# Editing a nanobody against small ribosomal subunit protein bS20

The target, bS20 from Acidobacteriota: MAKRTKSALKANRQNIKRRAHNRQMRSTLRSALKSIRASLDAKDLTGAKAALRRTVSIVDKMATKGIIHRNTAARYKSRIAGRLTKTAV

The starting nanobody (VHH, 116 residues): EVQLVESGGGLVQAGGSLRLSCAASGSTISTSRLGWYRQAPGKQRVVVASISSGGITDYSNSVKGRFTISRDNAKNTVYLQMNSLKPEDTAVYYCWLDDEDFEEYWGQGTQVTVSS

Predicted complex (target, then binder):
């Protein structure tokens, strides 16, 4: 056989694992964004700043893994930081 | 494409009332934070009122007790009831929407002019 069947099966298993990981990372991001909004709605700036640091880590990791575009990650970071500034006023 | 269309602005005498409306399209408002900003001539745009997705309101000190923000998620609309209007309330009023992804959207604005 020109290509080994084991290589095709391994690639398929890695694709299934990759898709599951991507879904988990997107769920983690959505949960982090919800946490920031809850803190802002409660006017808890300390909680919002802590959640921002966690969200930055998540979006940077997702961009590095190609799960989201770098521009998307930059938009999340810029918008959330801006909201903290507006709320502090 | 999210669009916000303000209405209800106009000329009113001091002590009068106006109700501003902002109809949203292209996105549901149910999970969004909404607000009204205003910009007086020669001044920066500043927040007037905001309302969270859960109905928590916040007002600038200059409008507390006179203005009421409300939302109607079924009509995809946010309102600003403005009572006891003063000449210093004269401004262009902008509808503001901040969605769950922290994307901001702005209306084109509606003029409110309060004469003495």
């Amino acid at each position: 056989m020109a290509k080994r069947t084991k290589s095709a099966l391994k690639a398929n298993r890695q694709n299934i694992k990759r898709r599951a990981h991507n879904r988990q990372m997107r769920s983690t991001l959505r949960s982090a964004l919800k946490s920031i909004r809850a803190s802002l709605d409660a006017k808890d700036l300390t909680g919002a700043k802590a959640a921002l640091r966690r969200t930055v880590s998540i979006v940077d990791k997702m961009a590095t893994k190609g799960i989201i575009h770098r521009n998307t990650a930059a938009r999340y970071k810029s918008r959330i930081a801006g909201r903290l500034t507006k709320t502090a006023v | 494409e999210v669009q916000l269309v303000e209405s209800g602005g106009g000329l009113v005498q001091a002590g009068g009332s106006l109700r501003l409306s902002c109809a949203a399209s292209g996105s549901t408002i149910s999970t969004s934070r909404l607000g009204w900003y205003r910009q007086a001539p020669g001044k920066q745009r500043v927040v007037v009122a905001s309302i969270s997705s859960g109905g928590i309101t916040d007002y600038s000190n200059s409008v507390k007790g006179r203005f009421t923000i409300s939302r109607d998620n079924a009509k995809n609309t946010v309102y600003l009831q403005m009572n006891s209007l003063k000449p210093e309330d004269t401004a262009v009023y902008y509808c503001w929407l901040d969605d769950e992804d922290f994307e901001e959207y702005w209306g084109q604005g509606t003029q409110v002019t309060v004469s003495s």

The site is mostly helical. Target Leu33, Ile36, Leu40, Tyr76 and Ile80 form a largely hydrophobic patch, bordered by basic Arg37, Lys43, Arg75, Arg79 and Arg83 and by acidic Asp41. The starting binder meets it mainly through an acidic CDR3.

Numbering is sequential along each chain, with no antibody scheme applied. All structures and binding outcomes here are computed predictions, not measurements.

## 1. Asp99→Glu + Glu100→Gln + Asp101→Ser + Glu103→Ile

These four CDR3 edits are predicted to be very harmful to binding. In the starting design, binder Asp99 makes a backbone hydrogen bond with target Arg37, binder Asp101 hydrogen-bonds to target Tyr76, and binder Glu103 forms a salt bridge with target Arg75. Binder Glu100 only grazes the surface.

The variant cannot be placed reliably. Removing so much negative charge beside a basic site is a likely cause, though no single edit can be blamed. The starting design remains the current lead.

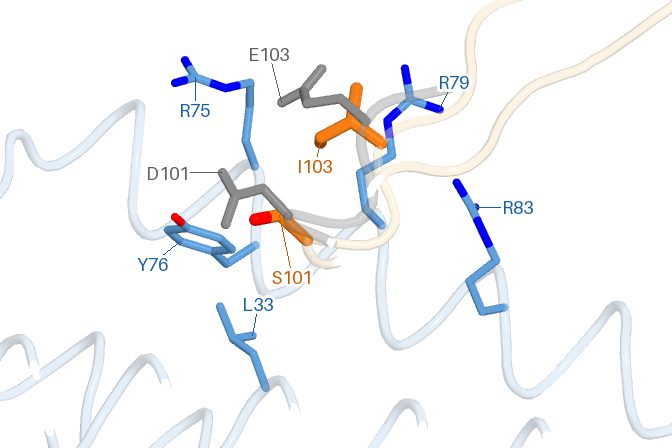
Asp101→Ser + Glu103→Ile laid onto the earlier pose, with old side chains in gray, new ones in orange, and target residues including Arg75 and Tyr76 in blue. The close-ups each come from a single predicted structure, whose polar contacts are dashed; only those that persist from model to model count as bonds in the text.

## 2. Ser32→Asn + Ser52→Tyr + Thr57→Lys + Phe102→Ser

With these edits in place, the binder is expected to bind far worse, and they are dropped. Binder Ser32, Ser52 and Thr57 make little contact, whereas Phe102 rests against target Leu33, Ile36, Arg37, Ile80 and Arg83. No dependable binding mode emerges for the variant. Trading that ring for a small polar group is the obvious suspect, but it is not tested alone.

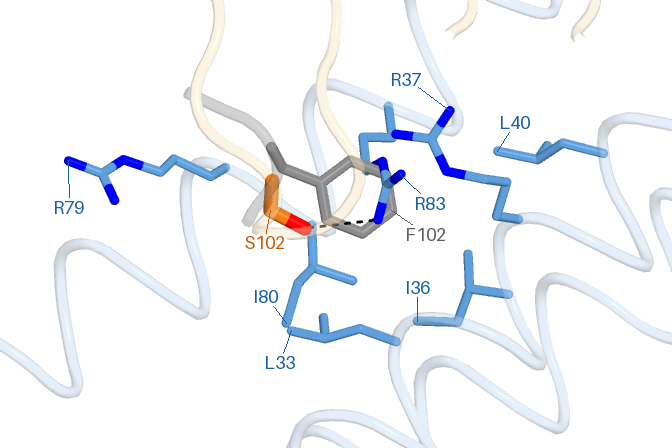
Phe102→Ser among target Leu33, Ile36, Arg37, Ile80 and Arg83.

## 3. Ser32→Asn

On its own, Ser32→Asn leaves predicted affinity about as it is. The CDR1 serine only brushes target Arg37, and asparagine finds no steady partner. Binder Phe102 and Glu103 pick up packing against target Arg79 without evident benefit, so the current lead stands.

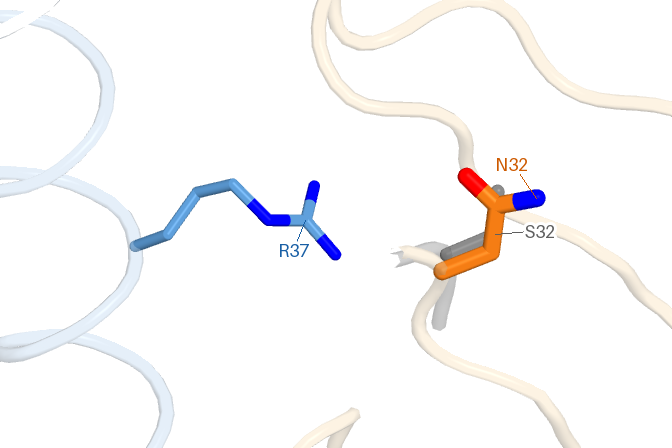
Ser32→Asn shown with target Arg37.

## 4. Glu104→Phe

As a variant of the current lead, Glu104→Phe is a weaker predicted binder and is not kept. This CDR3 glutamate lies against target Arg83 and forms salt bridges with it and with target Lys86. Phenylalanine cannot replace those charge pairs, which may be why the binder's placement becomes uncertain.

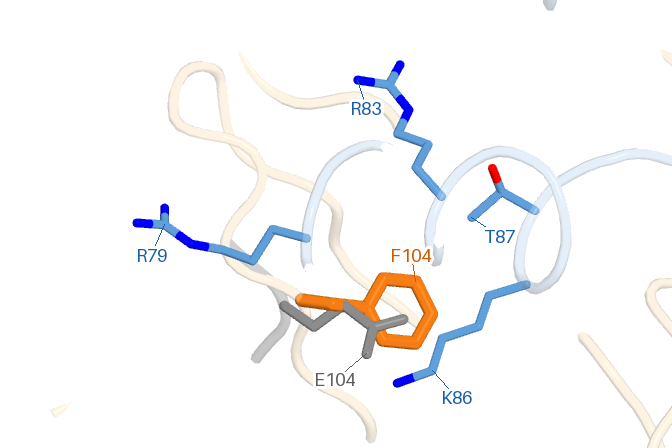
Glu104→Phe with target Arg79, Arg83, Lys86 and Thr87.

## 5. Phe102→Trp

Phe102→Trp is computed to be affinity-enhancing, and the variant becomes the current lead. The larger ring keeps contact with target Leu33, Arg37, Ile80 and Arg83, gives up Ile36, and reaches Leu40, Tyr76 and Arg79. It also hydrogen-bonds to the backbone of target Leu33, while the position's backbone hydrogen bonding moves from target Arg83 to Arg75 and Arg79.

Broader coverage of the patch plausibly outweighs the losses elsewhere: binder Asp98 loses its salt bridge to target Arg83, and binder Asp101 leaves target Tyr76.

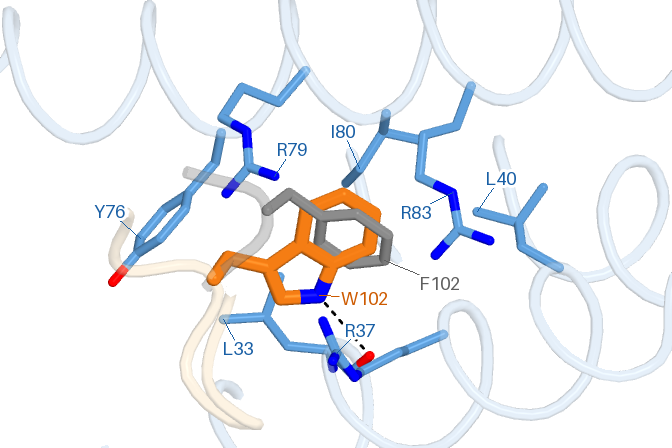
Phe102→Trp with target Leu33, Leu40, Tyr76, Arg79 and Ile80.

## 6. Arg33→Ser + Ile56→Thr + Glu100→Gly + Asp101→Glu

For modelled binding, this combination is very harmful, and it is set aside. In the current lead, binder Arg33 leans on target Arg83 despite their like charges, and binder Ile56 touches target Ala42 and Lys43. Binder Glu100 pairs with target Arg30 and Lys34, and binder Asp101 also pairs with Arg30.

The variant has no trustworthy pose. Glycine removes salt bridges and may loosen CDR3, but the other edits could matter as much.

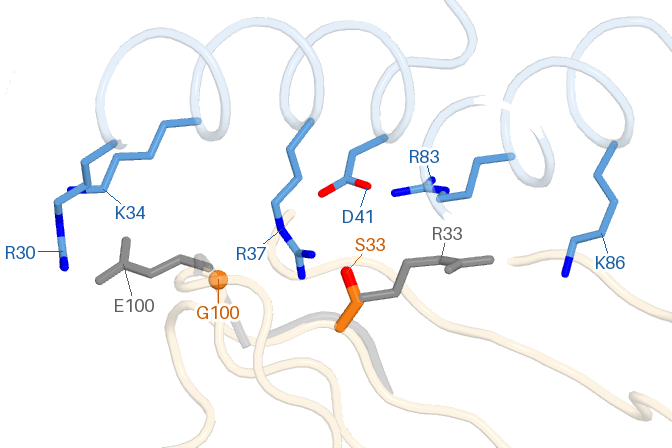
Arg33→Ser + Glu100→Gly laid onto the earlier pose, with target Arg30, Lys34, Asp41 and Arg83.

## 7. Ser32→Ala + Ile56→Thr + Asp98→Asn + Trp102→Phe

With these four in place, the binder is predicted to bind about the same, so the current lead is retained. Binder Ala32 and Thr56 make no lasting contact. Binder Asn98 swaps salt bridges with target Arg37 and Arg79 for a hydrogen bond to Arg83, and binder Phe102 still covers the hydrophobic patch.

Binder Asp101 and Glu103 gain interactions with target Arg79. These may offset the losses, but a neutral total does not show that each edit is harmless.

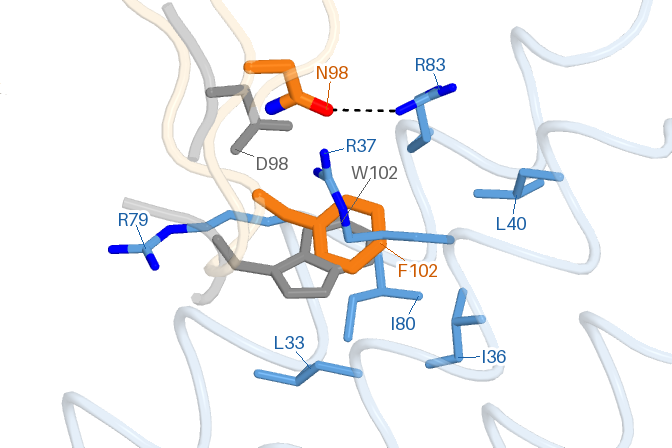
Trp102→Phe + Asp98→Asn with target Leu33, Arg37, Arg79 and Arg83.

## 8. Glu104→Arg

Glu104→Arg sharply weakens predicted affinity and is discarded. In the current lead, the glutamate packs against target Arg79 and forms a salt bridge with it. Reversing the charge probably turns attraction into repulsion, and no convincing complex is found.

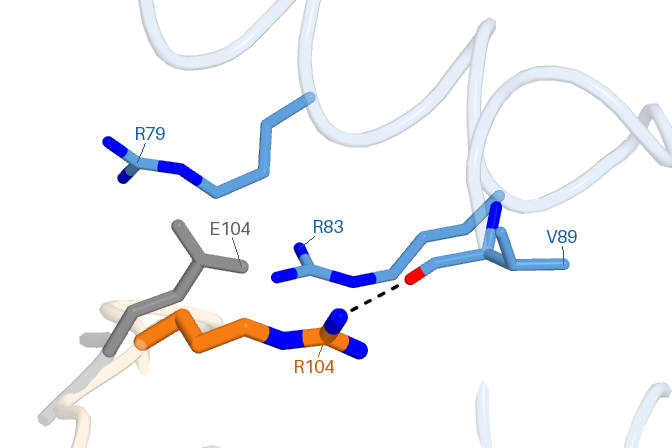
Glu104→Arg with target Arg79, Arg83 and Val89.

## 9. Asp99→Trp

The Asp99→Trp variant is modelled as a far weaker binder, and the aspartate stays. Its contact is a backbone hydrogen bond with target Arg37, which alone does not explain why the variant lacks a clear pose. The lost charge or the added bulk may disturb how CDR3 sits.

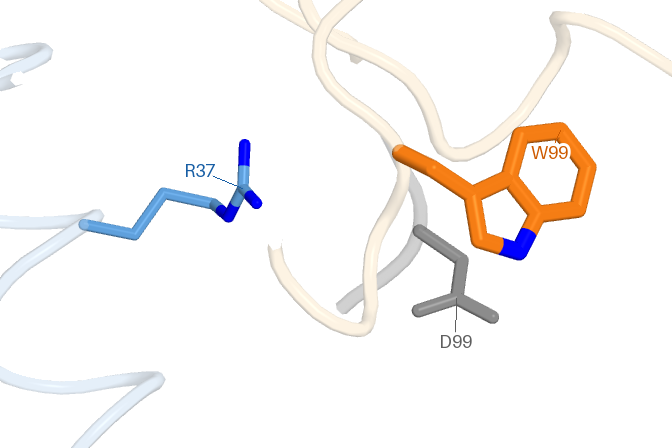
Asp99→Trp shown with target Arg37.

## 10. Glu104→Phe

On the Trp102 background, Glu104→Phe is predicted to be affinity-enhancing, giving a new current lead. The ring gives up the salt bridge to target Arg79 but still lies against that residue and also reaches target Val89. Binder Asp58 gains packing with target Lys43.

This same edit hurts in variant 4, where only binder position 102 differs. There the glutamate pairs with target Arg83 and Lys86, so Trp102 seems to move position 104 into surroundings that suit a hydrophobic side chain.

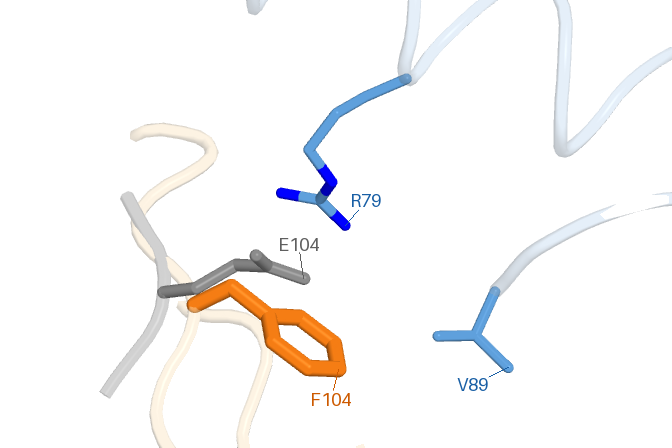
Glu104→Phe with target Arg79 and Val89.

## 11. Ile56→Leu + Thr57→Val + Glu103→Arg + Phe104→Ile

For predicted binding, this set is beneficial, and all four edits enter the current lead. In CDR2, Leu56 contacts target Asp41 and Ala42 instead of Ala42 and Lys43, and binder Val57 loses a backbone hydrogen bond with target Lys43. Binder Ile104 preserves the packing against target Arg79 and Val89.

Binder Arg103 lies against target Arg75, replacing a salt bridge with a like-charge contact, but binder Asp101 now pairs with Arg75. Binder Arg33 gains a salt bridge to target Asp41, while binder Trp102 loses its hold on target Leu33 and Leu40. The rearranged charge pairs may help, though no edit can be credited individually.

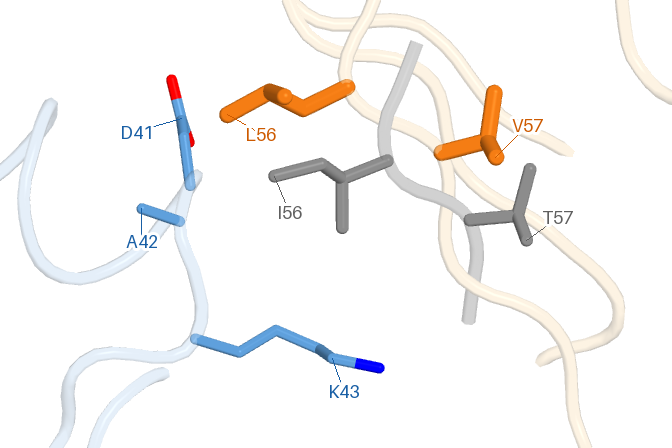
Ile56→Leu + Thr57→Val with target Asp41, Ala42 and Lys43.

## 12. Trp102→Phe

With Trp102→Phe alone, the binder is expected to bind far worse, so tryptophan stays. Phenylalanine still fills the patch, touching target Leu33, Ile36 and Leu40, but it lacks tryptophan's contact with Tyr76 and backbone hydrogen bond with Arg79.

Binder Arg33 also loses its salt bridge to target Asp41, and binder Arg103 approaches the like charge of target Arg79. These knock-on changes may explain the contrast with variant 7, which has a different background and accompanying edits.

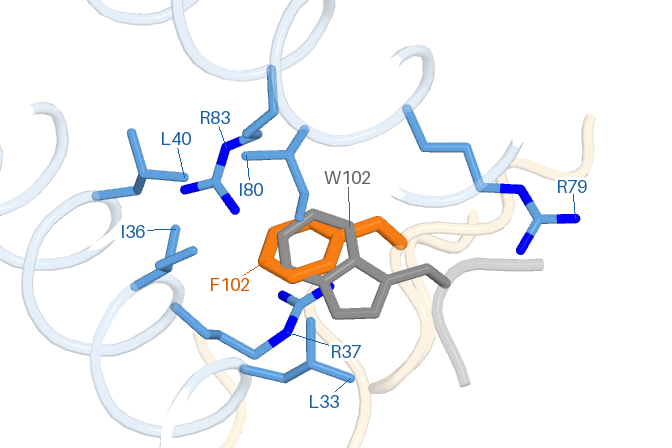
Trp102→Phe with target Leu33, Ile36, Leu40, Arg79 and Ile80.

## 13. Trp102→Gln

Trp102→Gln greatly weakens computed affinity and is not adopted. Glutamine touches target Leu33 and hydrogen-bonds to Arg83, but the packing against target Arg37, Tyr76, Arg79 and Ile80 is gone. The binder shifts, bringing its Arg33 to target Thr87. A flexible polar side chain apparently cannot anchor the loop as the broad indole ring does.

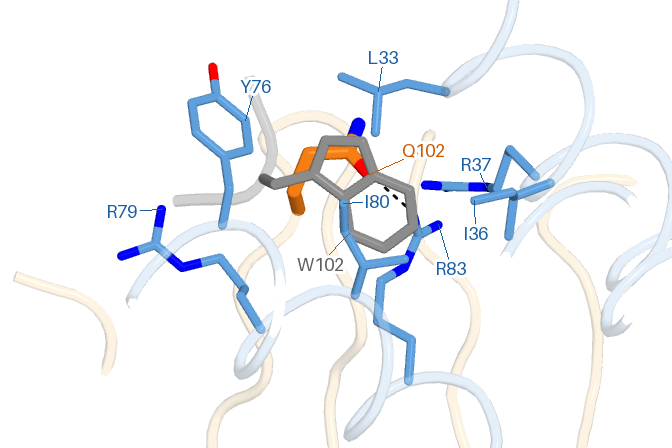
Trp102→Gln with target Leu33, Tyr76, Ile80 and Arg83.

## 14. Trp102→Tyr

Compared with the current lead, Trp102→Tyr is a far weaker predicted binder and is rejected. No reliable arrangement replaces tryptophan's seat among target Arg37, Tyr76, Arg79, Ile80 and Arg83. Together with variant 12, this suggests that aromatic character is not enough and that the indole's size and shape matter.

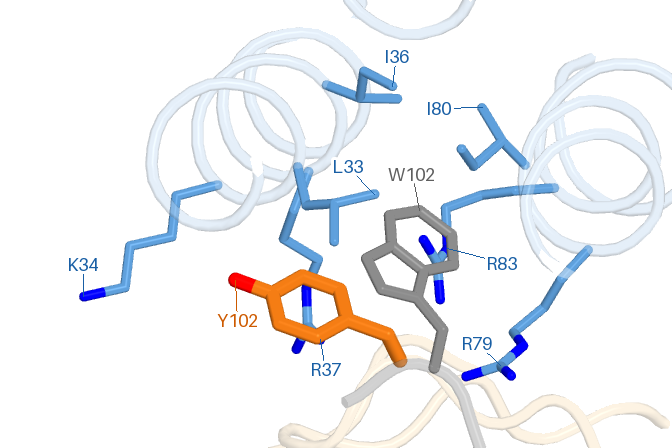
Trp102→Tyr with target Leu33, Ile36, Arg37 and Ile80.

## 15. Glu100→Asn

Glu100→Asn is modelled as strongly affinity-reducing, leaving the current lead unchanged. The glutamate only skims target Arg37, so direct contacts do not explain why the variant's pose is unresolved. Its negative charge may act at longer range on this basic surface.

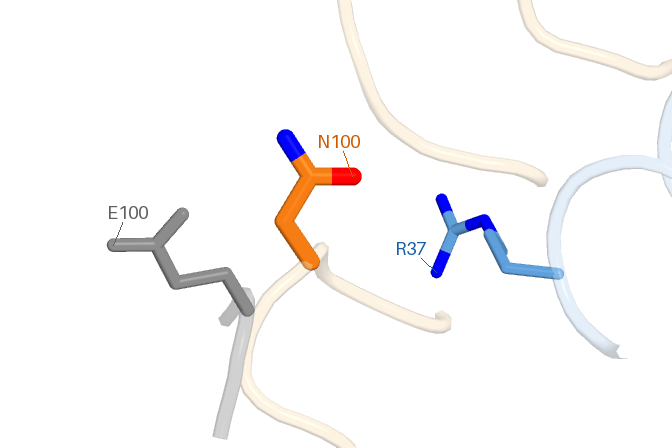
Glu100→Asn shown with target Arg37.

## 16. Glu100→Thr

Glu100→Thr is predicted to be very harmful to binding, and glutamate is kept. Again, a marginal contact with target Arg37 gives way to a poorly defined complex. Two different neutral replacements faring alike fits a role for charge, although an effect on loop shape is also possible.

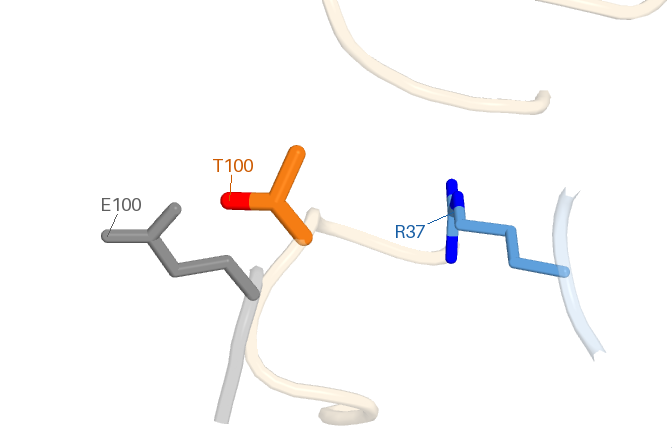
Glu100→Thr shown with target Arg37.

## 17. Ser52→Tyr + Leu56→Tyr + Asp99→Gln + Trp102→Ile

With these edits, the binder is expected to bind far worse, and none is carried forward. Binder Ser52 and Leu56 sit against target Asp41, where two tyrosines could crowd the interface. The variant also removes an acid near target Arg37 and the indole from the patch. It cannot be positioned with confidence, and the causes cannot be separated.

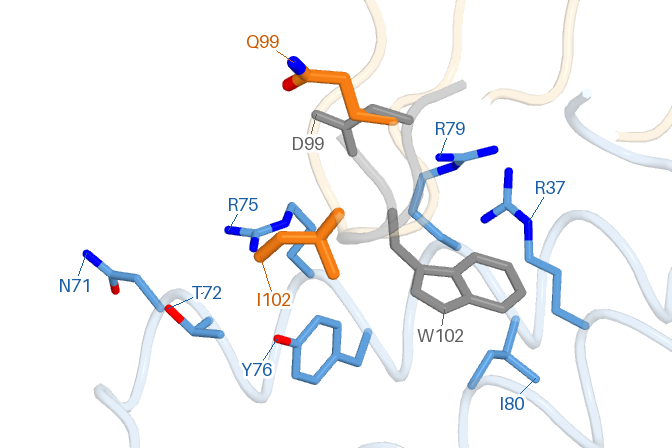
Trp102→Ile + Asp99→Gln laid onto the earlier pose, with target Arg37, Tyr76, Arg79 and Ile80.

## What this target wants from a binder

The best design is variant 11, which differs from the start by Ile56→Leu + Thr57→Val + Phe102→Trp + Glu103→Arg + Glu104→Ile. It is predicted to bind far better than the start, with a confidently modelled interface.

Its sequence: EVQLVESGGGLVQAGGSLRLSCAASGSTISTSRLGWYRQAPGKQRVVVASISSGGLVDYSNSVKGRFTISRDNAKNTVYLQMNSLKPEDTAVYYCWLDDEDWRIYWGQGTQVTVSS

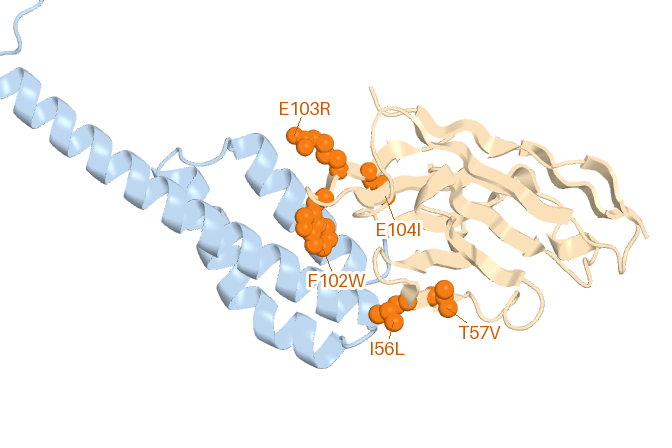
The whole final complex, with the target in pale blue, the binder in pale orange, and side chains that differ from the start as orange spheres.

The predictions favor tryptophan at binder position 102, set against target Tyr76 and Ile80 and the flanking Arg37, Arg79 and Arg83. With it in place, they favor a hydrophobic residue at binder position 104, phenylalanine or isoleucine, reaching target Arg79 and Val89. Binder Val47, Trp96 and Trp106 also gather around that valine.

They also favor keeping binder positions 98 to 101 acidic, facing target Arg37, Arg75 and Arg79. At the edge of the best design's interface, binder Arg33 pairs with target Asp41, binder Asp58 pairs with target Lys43, and binder Leu56 covers target Asp41 and Ala42, though none of these is tested alone.

The predictions argue against a smaller side chain at binder position 102, arginine at 104, tryptophan at 99, and neutral replacements for Glu100, however little that glutamate appears to touch.